The binder covered a patch of the chemotaxis protein CheW where strands bearing a tryptophan, a valine and a threonine met neighbouring loops. It was a 63-residue minibinder that laid one strand along a target strand and set two helices across the patch.

Target sequence: MHLRLYLSSKRQLAIPATGIREVVSQSPNLITPIPNASVLLLGTMNLRGQVIWVADLGQFLGEPGILTTERSEIPIVAIEDQETIMGLAVEQIAGMEWLDSEQLEIASNLSDEMAPFIEGEWEWENASLLLLNPSAILRSARWAA

Starting binder: EEEITPGPSFFRLFFAMLPPDATGAEYEAQRRRAEEHARAHVANLARNFPGRRFRVRFEYPPQ

Computed backbone of the complex, before any changes:
Amino acid sequence: MHLRLYLSSKRQLAIPATGIREVVSQSPNLITPIPNASVLLLGTMNLRGQVIWVADLGQFLGEPGILTTERSEIPIVAIEDQETIMGLAVEQIAGMEWLDSEQLEIASNLSDEMAPFIEGEWEWENASLLLLNPSAILRSARWAA
Amino acid sequence: EEEITPGPSFFRLFFAMLPPDATGAEYEAQRRRAEEHARAHVANLARNFPGRRFRVRFEYPPQ
């Protein structure tokens, strides 16, 4: 089971459901910017009483395009590994999919910024669907200053 | 009344913003900045939900 989503670049990603704590929609007014933080971070949000950081996933991966923040709610995928949790803001949630891991191929033509976080690719509707490694993102966020 | 908890991941990300040669005084100043941000975060919640009340409880990373 995987969550399929789009970045503002129109890139399609799949995130394994086992790495997802929850999917929420958050008003931009409820994301509190952090002064002098990385440009990759939108700020902090409240998730069931916890304060979590929210990152722009497209910017983190070095993808072109600007996340649409002038809307009532932004889709956020809260990823988790053990005790570490972070929100990933994305352009659009596309749905849940049953993707066959035996059909996963080695991803090609990845940028250096993206490659450490991609585990492979599927063909999806005449385009690539890239499998994201949520634990790799969480490890990167811990050293990102 | 709702409890808001800045936890270990929140604080670790603030400390990761410091350079590798940061002093103990710089770490203490960064802790205060993180706590100030958490209070601003809660103030932002209160502005958006004026009929609801919030309190903050800090949960620091282990040393």

All structures and binding effects described here were computed, and none was measured. Residues belong to the binder unless identified as the target's.

## Variant 1: p.Leu13Ile

Leu13, in the first helix, rested against target Trp53. As a variant of the starting sequence, p.Leu13Ile was predicted to be a far weaker binder. No reliable bound arrangement emerged. Isoleucine branches closer to the backbone than leucine, which may have fitted poorly in this sequence context.

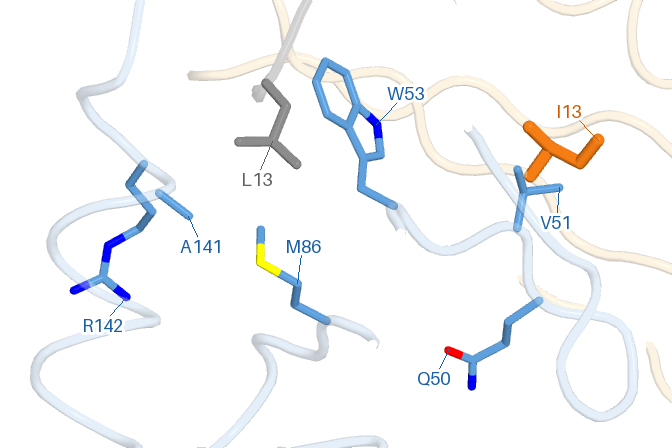
The p.Leu13Ile swap overlaid on the parent's pose near target Trp53 and Met86, with the old side chain gray, the new one orange and target residues blue. Throughout, dashed lines are the polar contacts of just the one model drawn; some don't hold up in repeat predictions, and the text doesn't count them.

## Variant 2: p.Ile4Leu and p.Leu18Tyr

Ile4, on the strand, grazed target Asn46, Gly49 and Val51, while loop residue Leu18 had no lasting contact. With both swaps, the binder was expected to bind much less avidly. It could not be placed confidently on the target, leaving no contacts to explain the loss or separate the swaps.

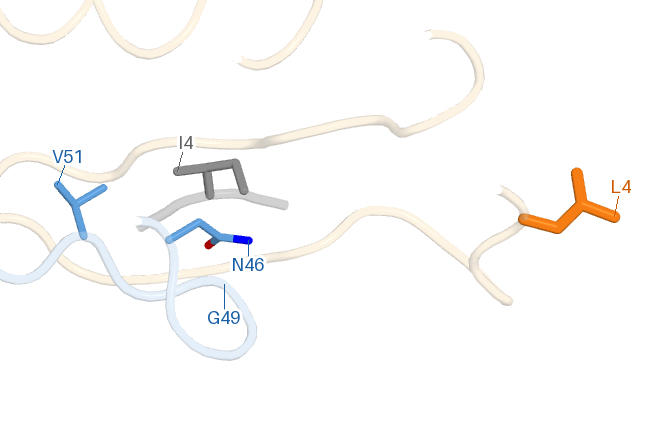
The p.Ile4Leu swap overlaid on the parent's pose near target Asn46, Gly49 and Val51.

## Variant 3: p.Asn48Arg

Asn48, in the second helix, lay against target Leu30. After p.Asn48Arg, the modelled binder held on more loosely than the parent sequence did. Arginine kept that contact and also reached target Asn29, so the contacts did not explain the decline.

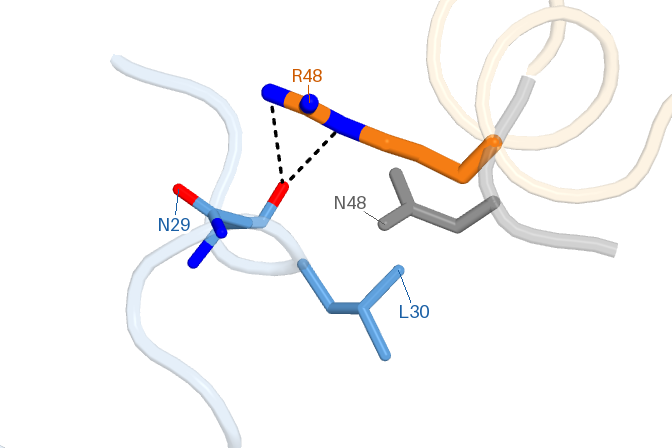
The p.Asn48Arg swap beside target Asn29 and Leu30.

## Variant 4: p.Met17Asn and p.Leu45Lys

Met17, in the first helix, touched target Trp53, and Leu45, in the second, touched target Asn46. The double variant was a far weaker predicted binder than its parent. No trustworthy complex resulted. Both swaps replaced hydrophobic side chains with polar ones, so either could have undermined the packing.

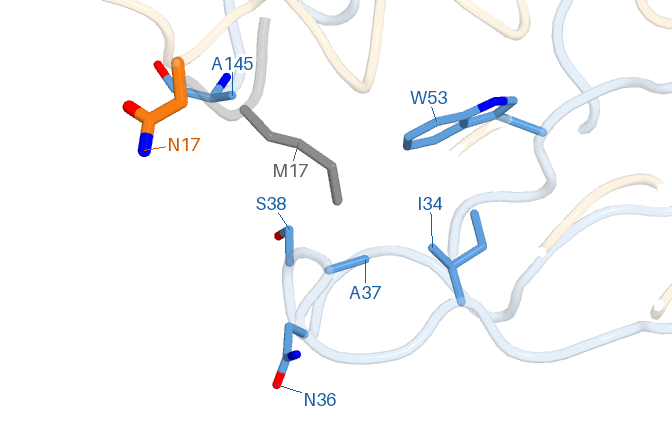
The p.Met17Asn swap overlaid on the parent's pose near target Ile34 and Trp53.

## Variant 5: p.Phe14Val and p.Asn44Arg

Phe14, in the first helix, covered target Ile34 and Trp53. Asn44, in the second, hydrogen-bonded to the target's Thr32 and Asn29 backbone. With these swaps, predicted binding was much less avid. The binder's placement became uncertain. Valine may have been too short, or arginine too long to preserve those bonds.

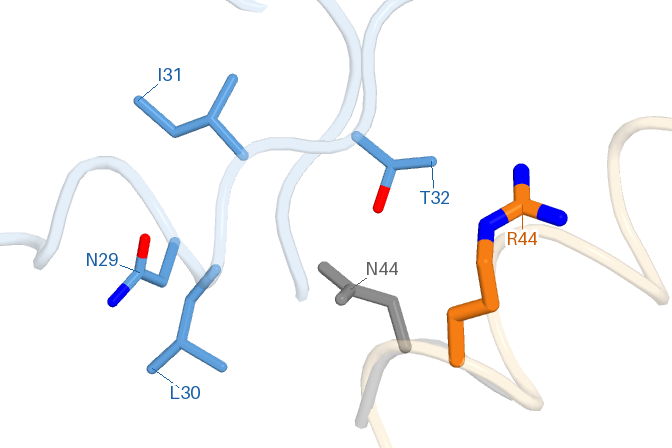
The p.Asn44Arg swap overlaid on the parent's pose near target Asn29 and Thr32.

## Variant 6: p.Pro6Phe and p.Tyr27Arg

Pro6, on the strand, touched target Val51, while Tyr27, in the second helix, had no stable target partner. After both swaps, the binder was predicted to hold on more tightly, and this became the parent sequence.

Phe6 still met target Val51, and Arg27 stayed unengaged. Phe10 gained packing against target Trp53 and Leu13 against target Trp143, while His41 and Leu45 lost theirs with target Asn46. The first helix may have settled better, though neither swap could be credited alone.

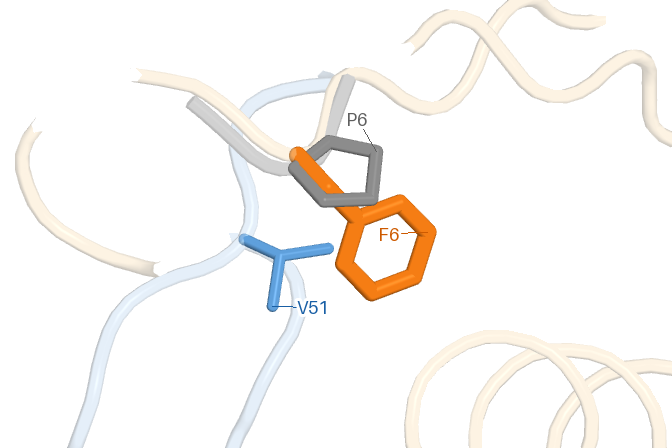
The p.Pro6Phe swap beside target Val51.

## Variant 7: p.Phe14Met

In the new parent, Phe14 leaned on target Trp53. The p.Phe14Met variant was a stronger predicted binder and was carried forward.

Met14 reached both Ile34 and Trp53 on the target. Ser9 and Ala16 gained hydrogen bonds to the target backbone at Glu83 and Ala144 respectively, and Met17 met target Leu41. A long, flexible hydrophobic chain probably let the helix seat more comfortably than a rigid ring had.

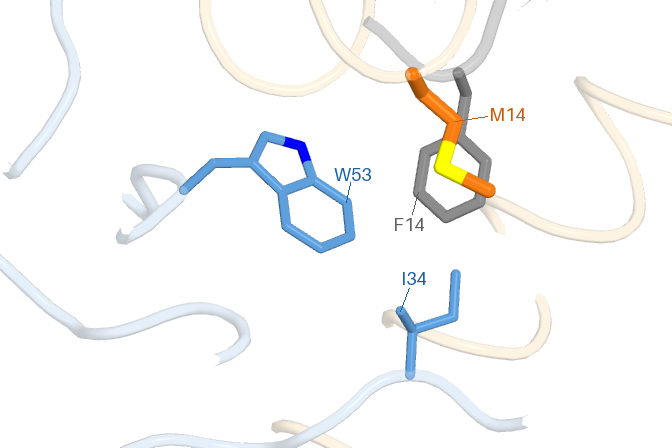
The p.Phe14Met swap beside target Ile34 and Trp53.

## Variant 8: p.Arg33Asp and p.Phe49His

Arg33, in the second helix, lay against target Ile34, and loop residue Phe49 against target Leu30. With these swaps, the binder was expected to bind less avidly. His49 kept its partner, but both Asp33 and Met14 lost target Ile34. Aspartate lacks arginine's long carbon stem, so uncovering that isoleucine may have contributed.

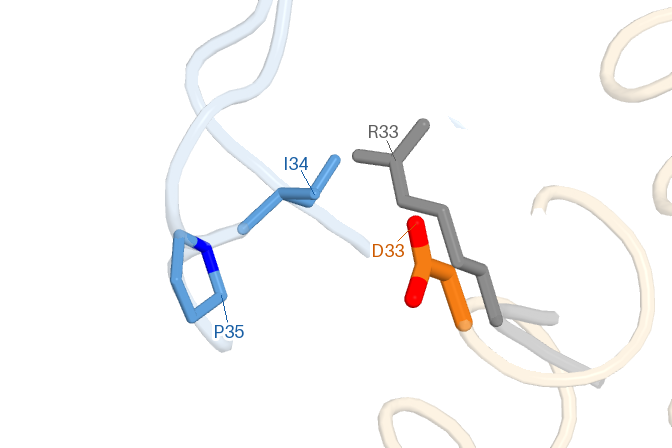
The p.Arg33Asp swap near target Ile34 and Pro35.

## Variant 9: p.Ser9Glu and p.Ala40Leu

Ser9, in the first helix, hydrogen-bonded to the target backbone at Glu83 and Ile85. Ala40, in the second, brushed target Thr32. After the swaps, the computed hold was looser than the parent's.

Glu9 touched target Thr84 but made neither bond, and Leu40 remained marginal. Leu13, Ala16 and Met17 also lost contacts. Charged glutamate cannot donate a hydrogen bond as serine's hydroxyl can, which plausibly helped unsettle the helix.

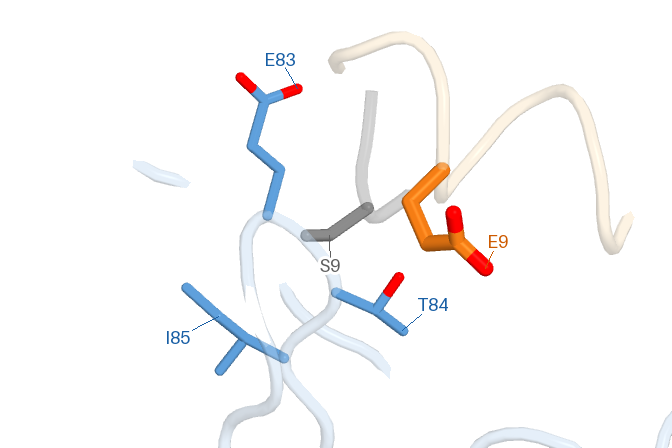
The p.Ser9Glu swap beside target Glu83, Thr84 and Ile85.

## Variant 10: p.Glu3Gln and p.Met17Ser

Glu3, on the strand, skimmed target Gly49, while Met17 nestled against target Leu41 and Trp53. This variant was a weaker predicted binder than the parent sequence. Gln3 stayed peripheral, but Ser17 lost both hydrophobic partners, and Ala16 lost its backbone bond. The small, polar serine seemed the likelier cause.

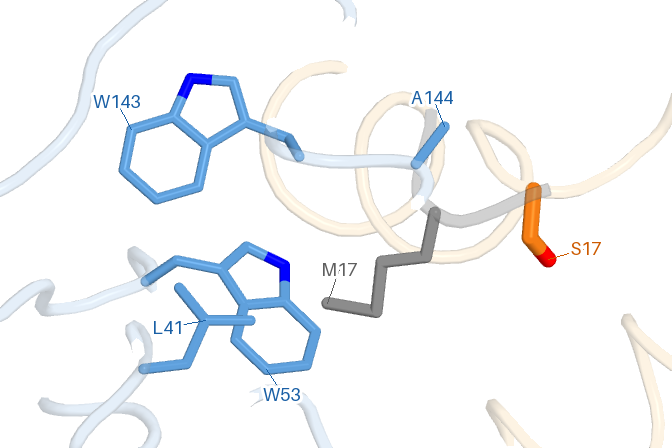
The p.Met17Ser swap near target Leu41, Trp53 and Ala144.

## Variant 11: p.Ala16Val

Ala16, in the first helix, shared a backbone hydrogen bond with target Ala144. With p.Ala16Val, the binder was predicted to bind far less avidly. The bond disappeared, and valine only brushed target Ser140, Trp143 and Ala144. Its branched side chain, also less suited to helices, probably kept the backbones apart.

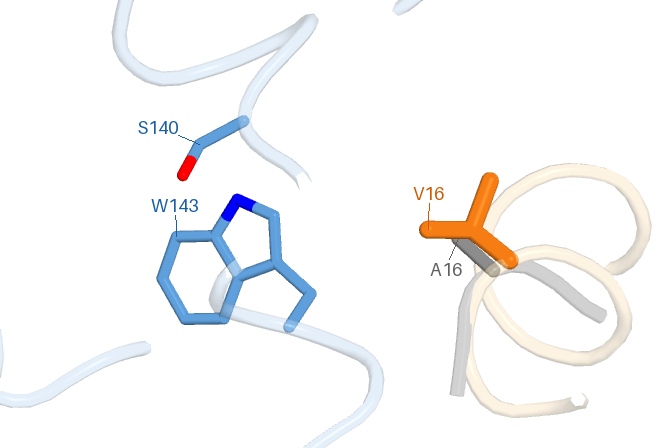
The p.Ala16Val swap near target Ser140 and Trp143.

## Variant 12: p.Arg12Ser and p.Leu18Phe

Arg12, in the first helix, formed a salt bridge with target Glu83, and Leu18 grazed target Ala144. After both swaps, the modelled binder held on much more loosely. Ser12 scarcely reached target Thr84, Phe18 had no lasting partner, and Ala16's backbone bond vanished. Either the lost charge pair or a disturbed helix end could have been responsible.

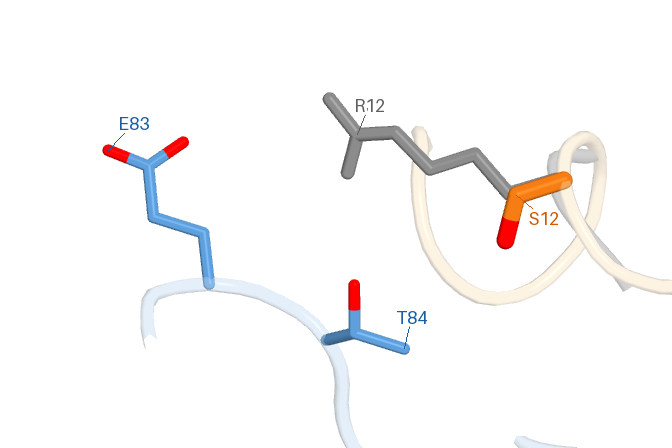
The p.Arg12Ser swap near target Glu83 and Thr84.

## Variant 13: p.Phe10Trp and p.Phe49Tyr

Phe10 sat against target Thr44 and Trp53, its backbone hydrogen-bonding to the latter, while Phe49 touched target Leu30. The variant was computed to be a far weaker binder. Tyr49 kept its contact, but Trp10 lost target Thr44 and Met14 lost target Ile34. Tryptophan's double ring may have been too bulky for this central site.

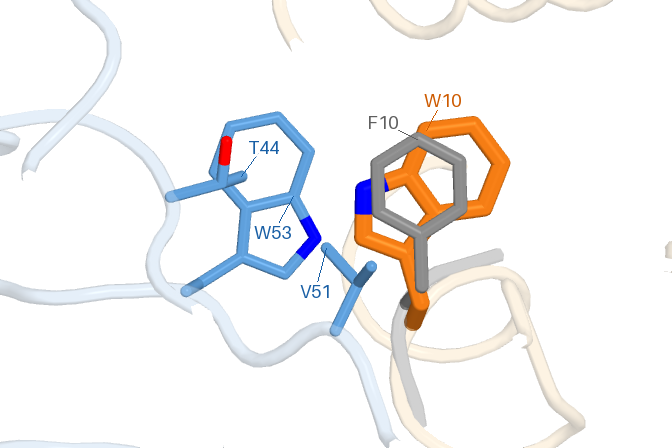
The p.Phe10Trp swap beside target Thr44, Val51 and Trp53.

## Variant 14: p.Ile4Ser and p.Met17Tyr

Ile4 lightly touched target Asn46, Gly49 and Val51, and Met17 covered target Leu41 and Trp53. With these swaps, the binder was expected to bind much less avidly. Ser4 and His41 gained hydrogen bonds to target Asn46, but Tyr17 made only glancing contacts, and Met14 and Ala16 lost interactions. The new polar bonds apparently could not repay the disrupted packing.

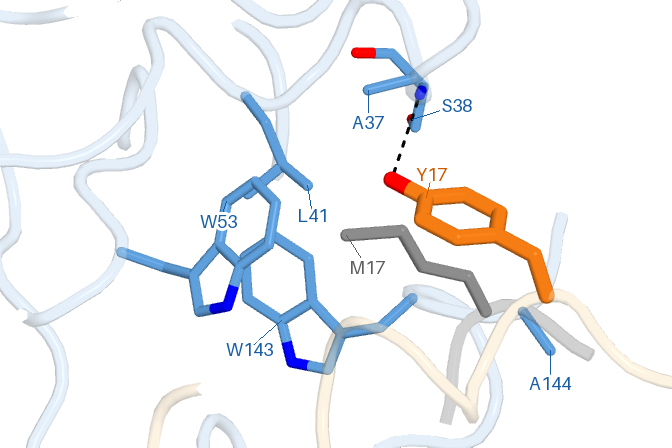
The p.Met17Tyr swap near target Leu41, Trp53 and Trp143.

## Variant 15: p.Leu13Ile and p.Ala34Gly

Leu13 by now touched target Leu41, Trp53, Met86 and Trp143, while Ala34, in the second helix, had no steady partner. After both swaps, the binder was predicted to hold on more tightly, and it became the parent sequence.

Ile13 kept only target Trp53 and Met86, Gly34 stayed unengaged, and Met14 lost target Ile34, so the contacts did not explain the gain. Since p.Leu13Ile had fared badly in the starting design, either Gly34 or the intervening swaps presumably made the difference.

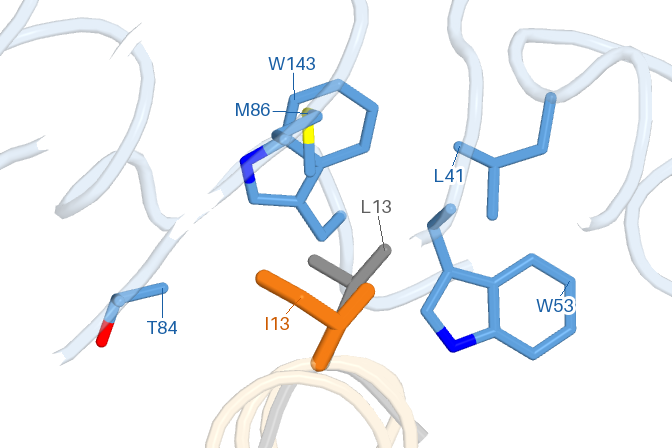
The p.Leu13Ile swap among target Leu41, Trp53, Met86 and Trp143.

## Variant 16: p.Phe10Tyr

Phe10 still lay against target Thr44 and Trp53. As a variant of the parent sequence, p.Phe10Tyr was predicted to be about equally effective, and it was not retained. Tyrosine preserved those contacts and added target Val51, while Arg33 hydrogen-bonded to the target backbone at Pro35 and Asn36. The shared six-membered ring seemed to matter more than these additions.

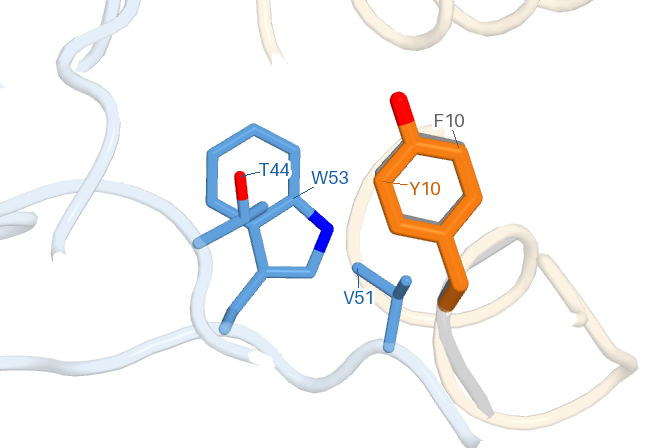
The p.Phe10Tyr swap beside target Thr44, Val51 and Trp53.

## Variant 17: p.Arg12Tyr

Arg12 held target Glu83 through a salt bridge and a hydrogen bond to its backbone. With p.Arg12Tyr, the binder was expected to bind much as before, and the parent stayed. Tyrosine instead rested on target Thr84 and hydrogen-bonded to the backbone of target Leu138, while Met14 regained target Ile34. These contacts may have offset the lost salt bridge, as serine could not.

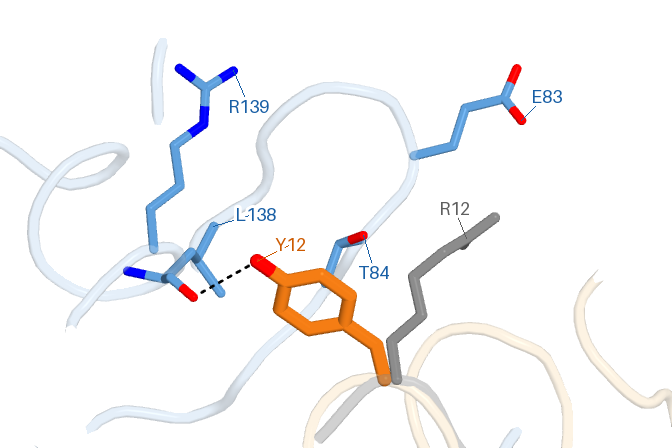
The p.Arg12Tyr swap near target Glu83, Thr84 and Leu138.

## Variant 18: p.Phe10Tyr and p.Phe49Asn

Phe10 met target Thr44 and Trp53, and Phe49 met target Leu30. After both swaps, the modelled hold was about as tight as the parent's, and neither was kept. Tyr10 again added target Val51, while Asn49 hardly reached target Leu30. Because p.Phe10Tyr alone had been neutral, the ring at position 49 probably contributed little.

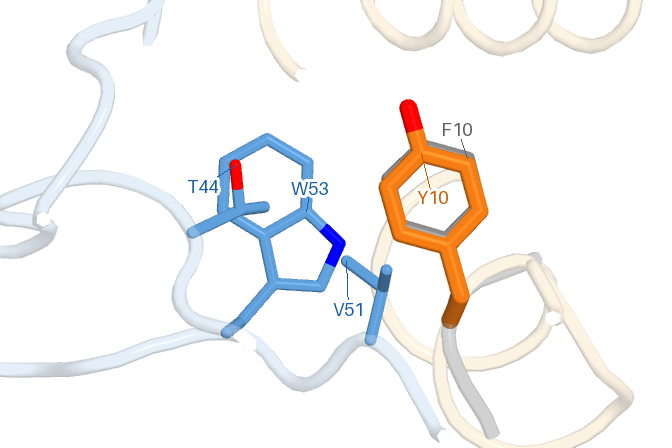
The p.Phe10Tyr swap in the double variant, beside target Thr44, Val51 and Trp53.

## Variant 19: p.Met17Phe and p.Asn48His

Met17 touched target Leu41 and Trp53, and Asn48 touched target Leu30. This variant was a weaker predicted binder than the parent sequence. Those contacts survived, with Phe17 adding target Trp143 and His48 adding target Asn29, leaving the decline unexplained. Rigid rings may have fitted less well despite reaching further.

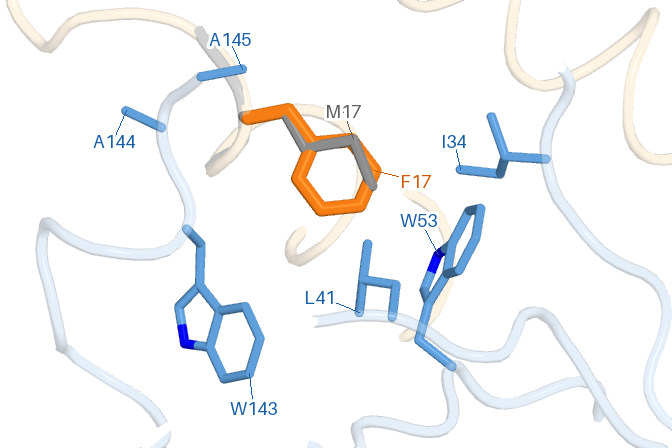
The p.Met17Phe swap near target Leu41, Trp53 and Trp143.

## The resulting design

Variant 15 was the overall best, with far better predicted binding than the start. It carried p.Pro6Phe, p.Leu13Ile, p.Phe14Met, p.Tyr27Arg and p.Ala34Gly.

Final binder: EEEITFGPSFFRIMFAMLPPDATGAEREAQRRRGEEHARAHVANLARNFPGRRFRVRFEYPPQ

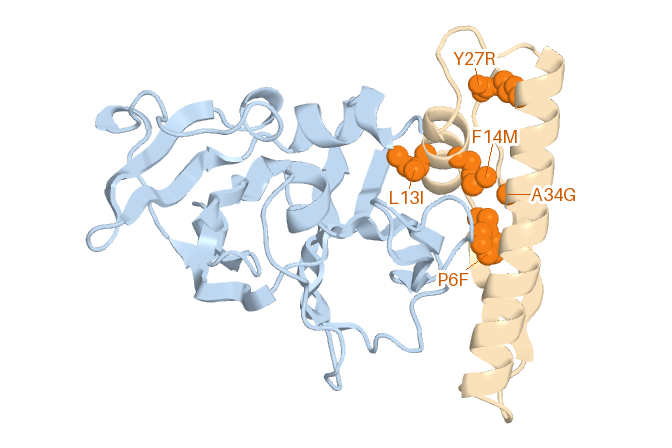
The final complex, with the target pale blue, the binder pale orange and side chains differing from the start as orange spheres.

The predictions favored a hydrophobic helix face around target Trp53: phenylalanine or tyrosine at position 10, leucine or isoleucine at 13 depending on context, and methionine at 14 and 17. Beside it, they favored small Ser9 and Ala16 against the target backbone, and arginine or tyrosine at 12.

Thr5 paired with the target backbone at Gly49 and Val51, and Phe6 covered that valine. His37 and His41 hydrogen-bonded to target Thr44, and Asn44 to target Asn29 and Thr32, although none of these binder positions was tested alone. Near target Leu30, asparagine was preferred at 48, while 49 appeared more tolerant.

The predictions argued against valine at 16 and arginine at 48. Less certainly, because the swaps came in pairs, they also disfavored glutamate at 9, tryptophan at 10, short side chains at 12, 14 and 33, and polar or aromatic replacements for Met17.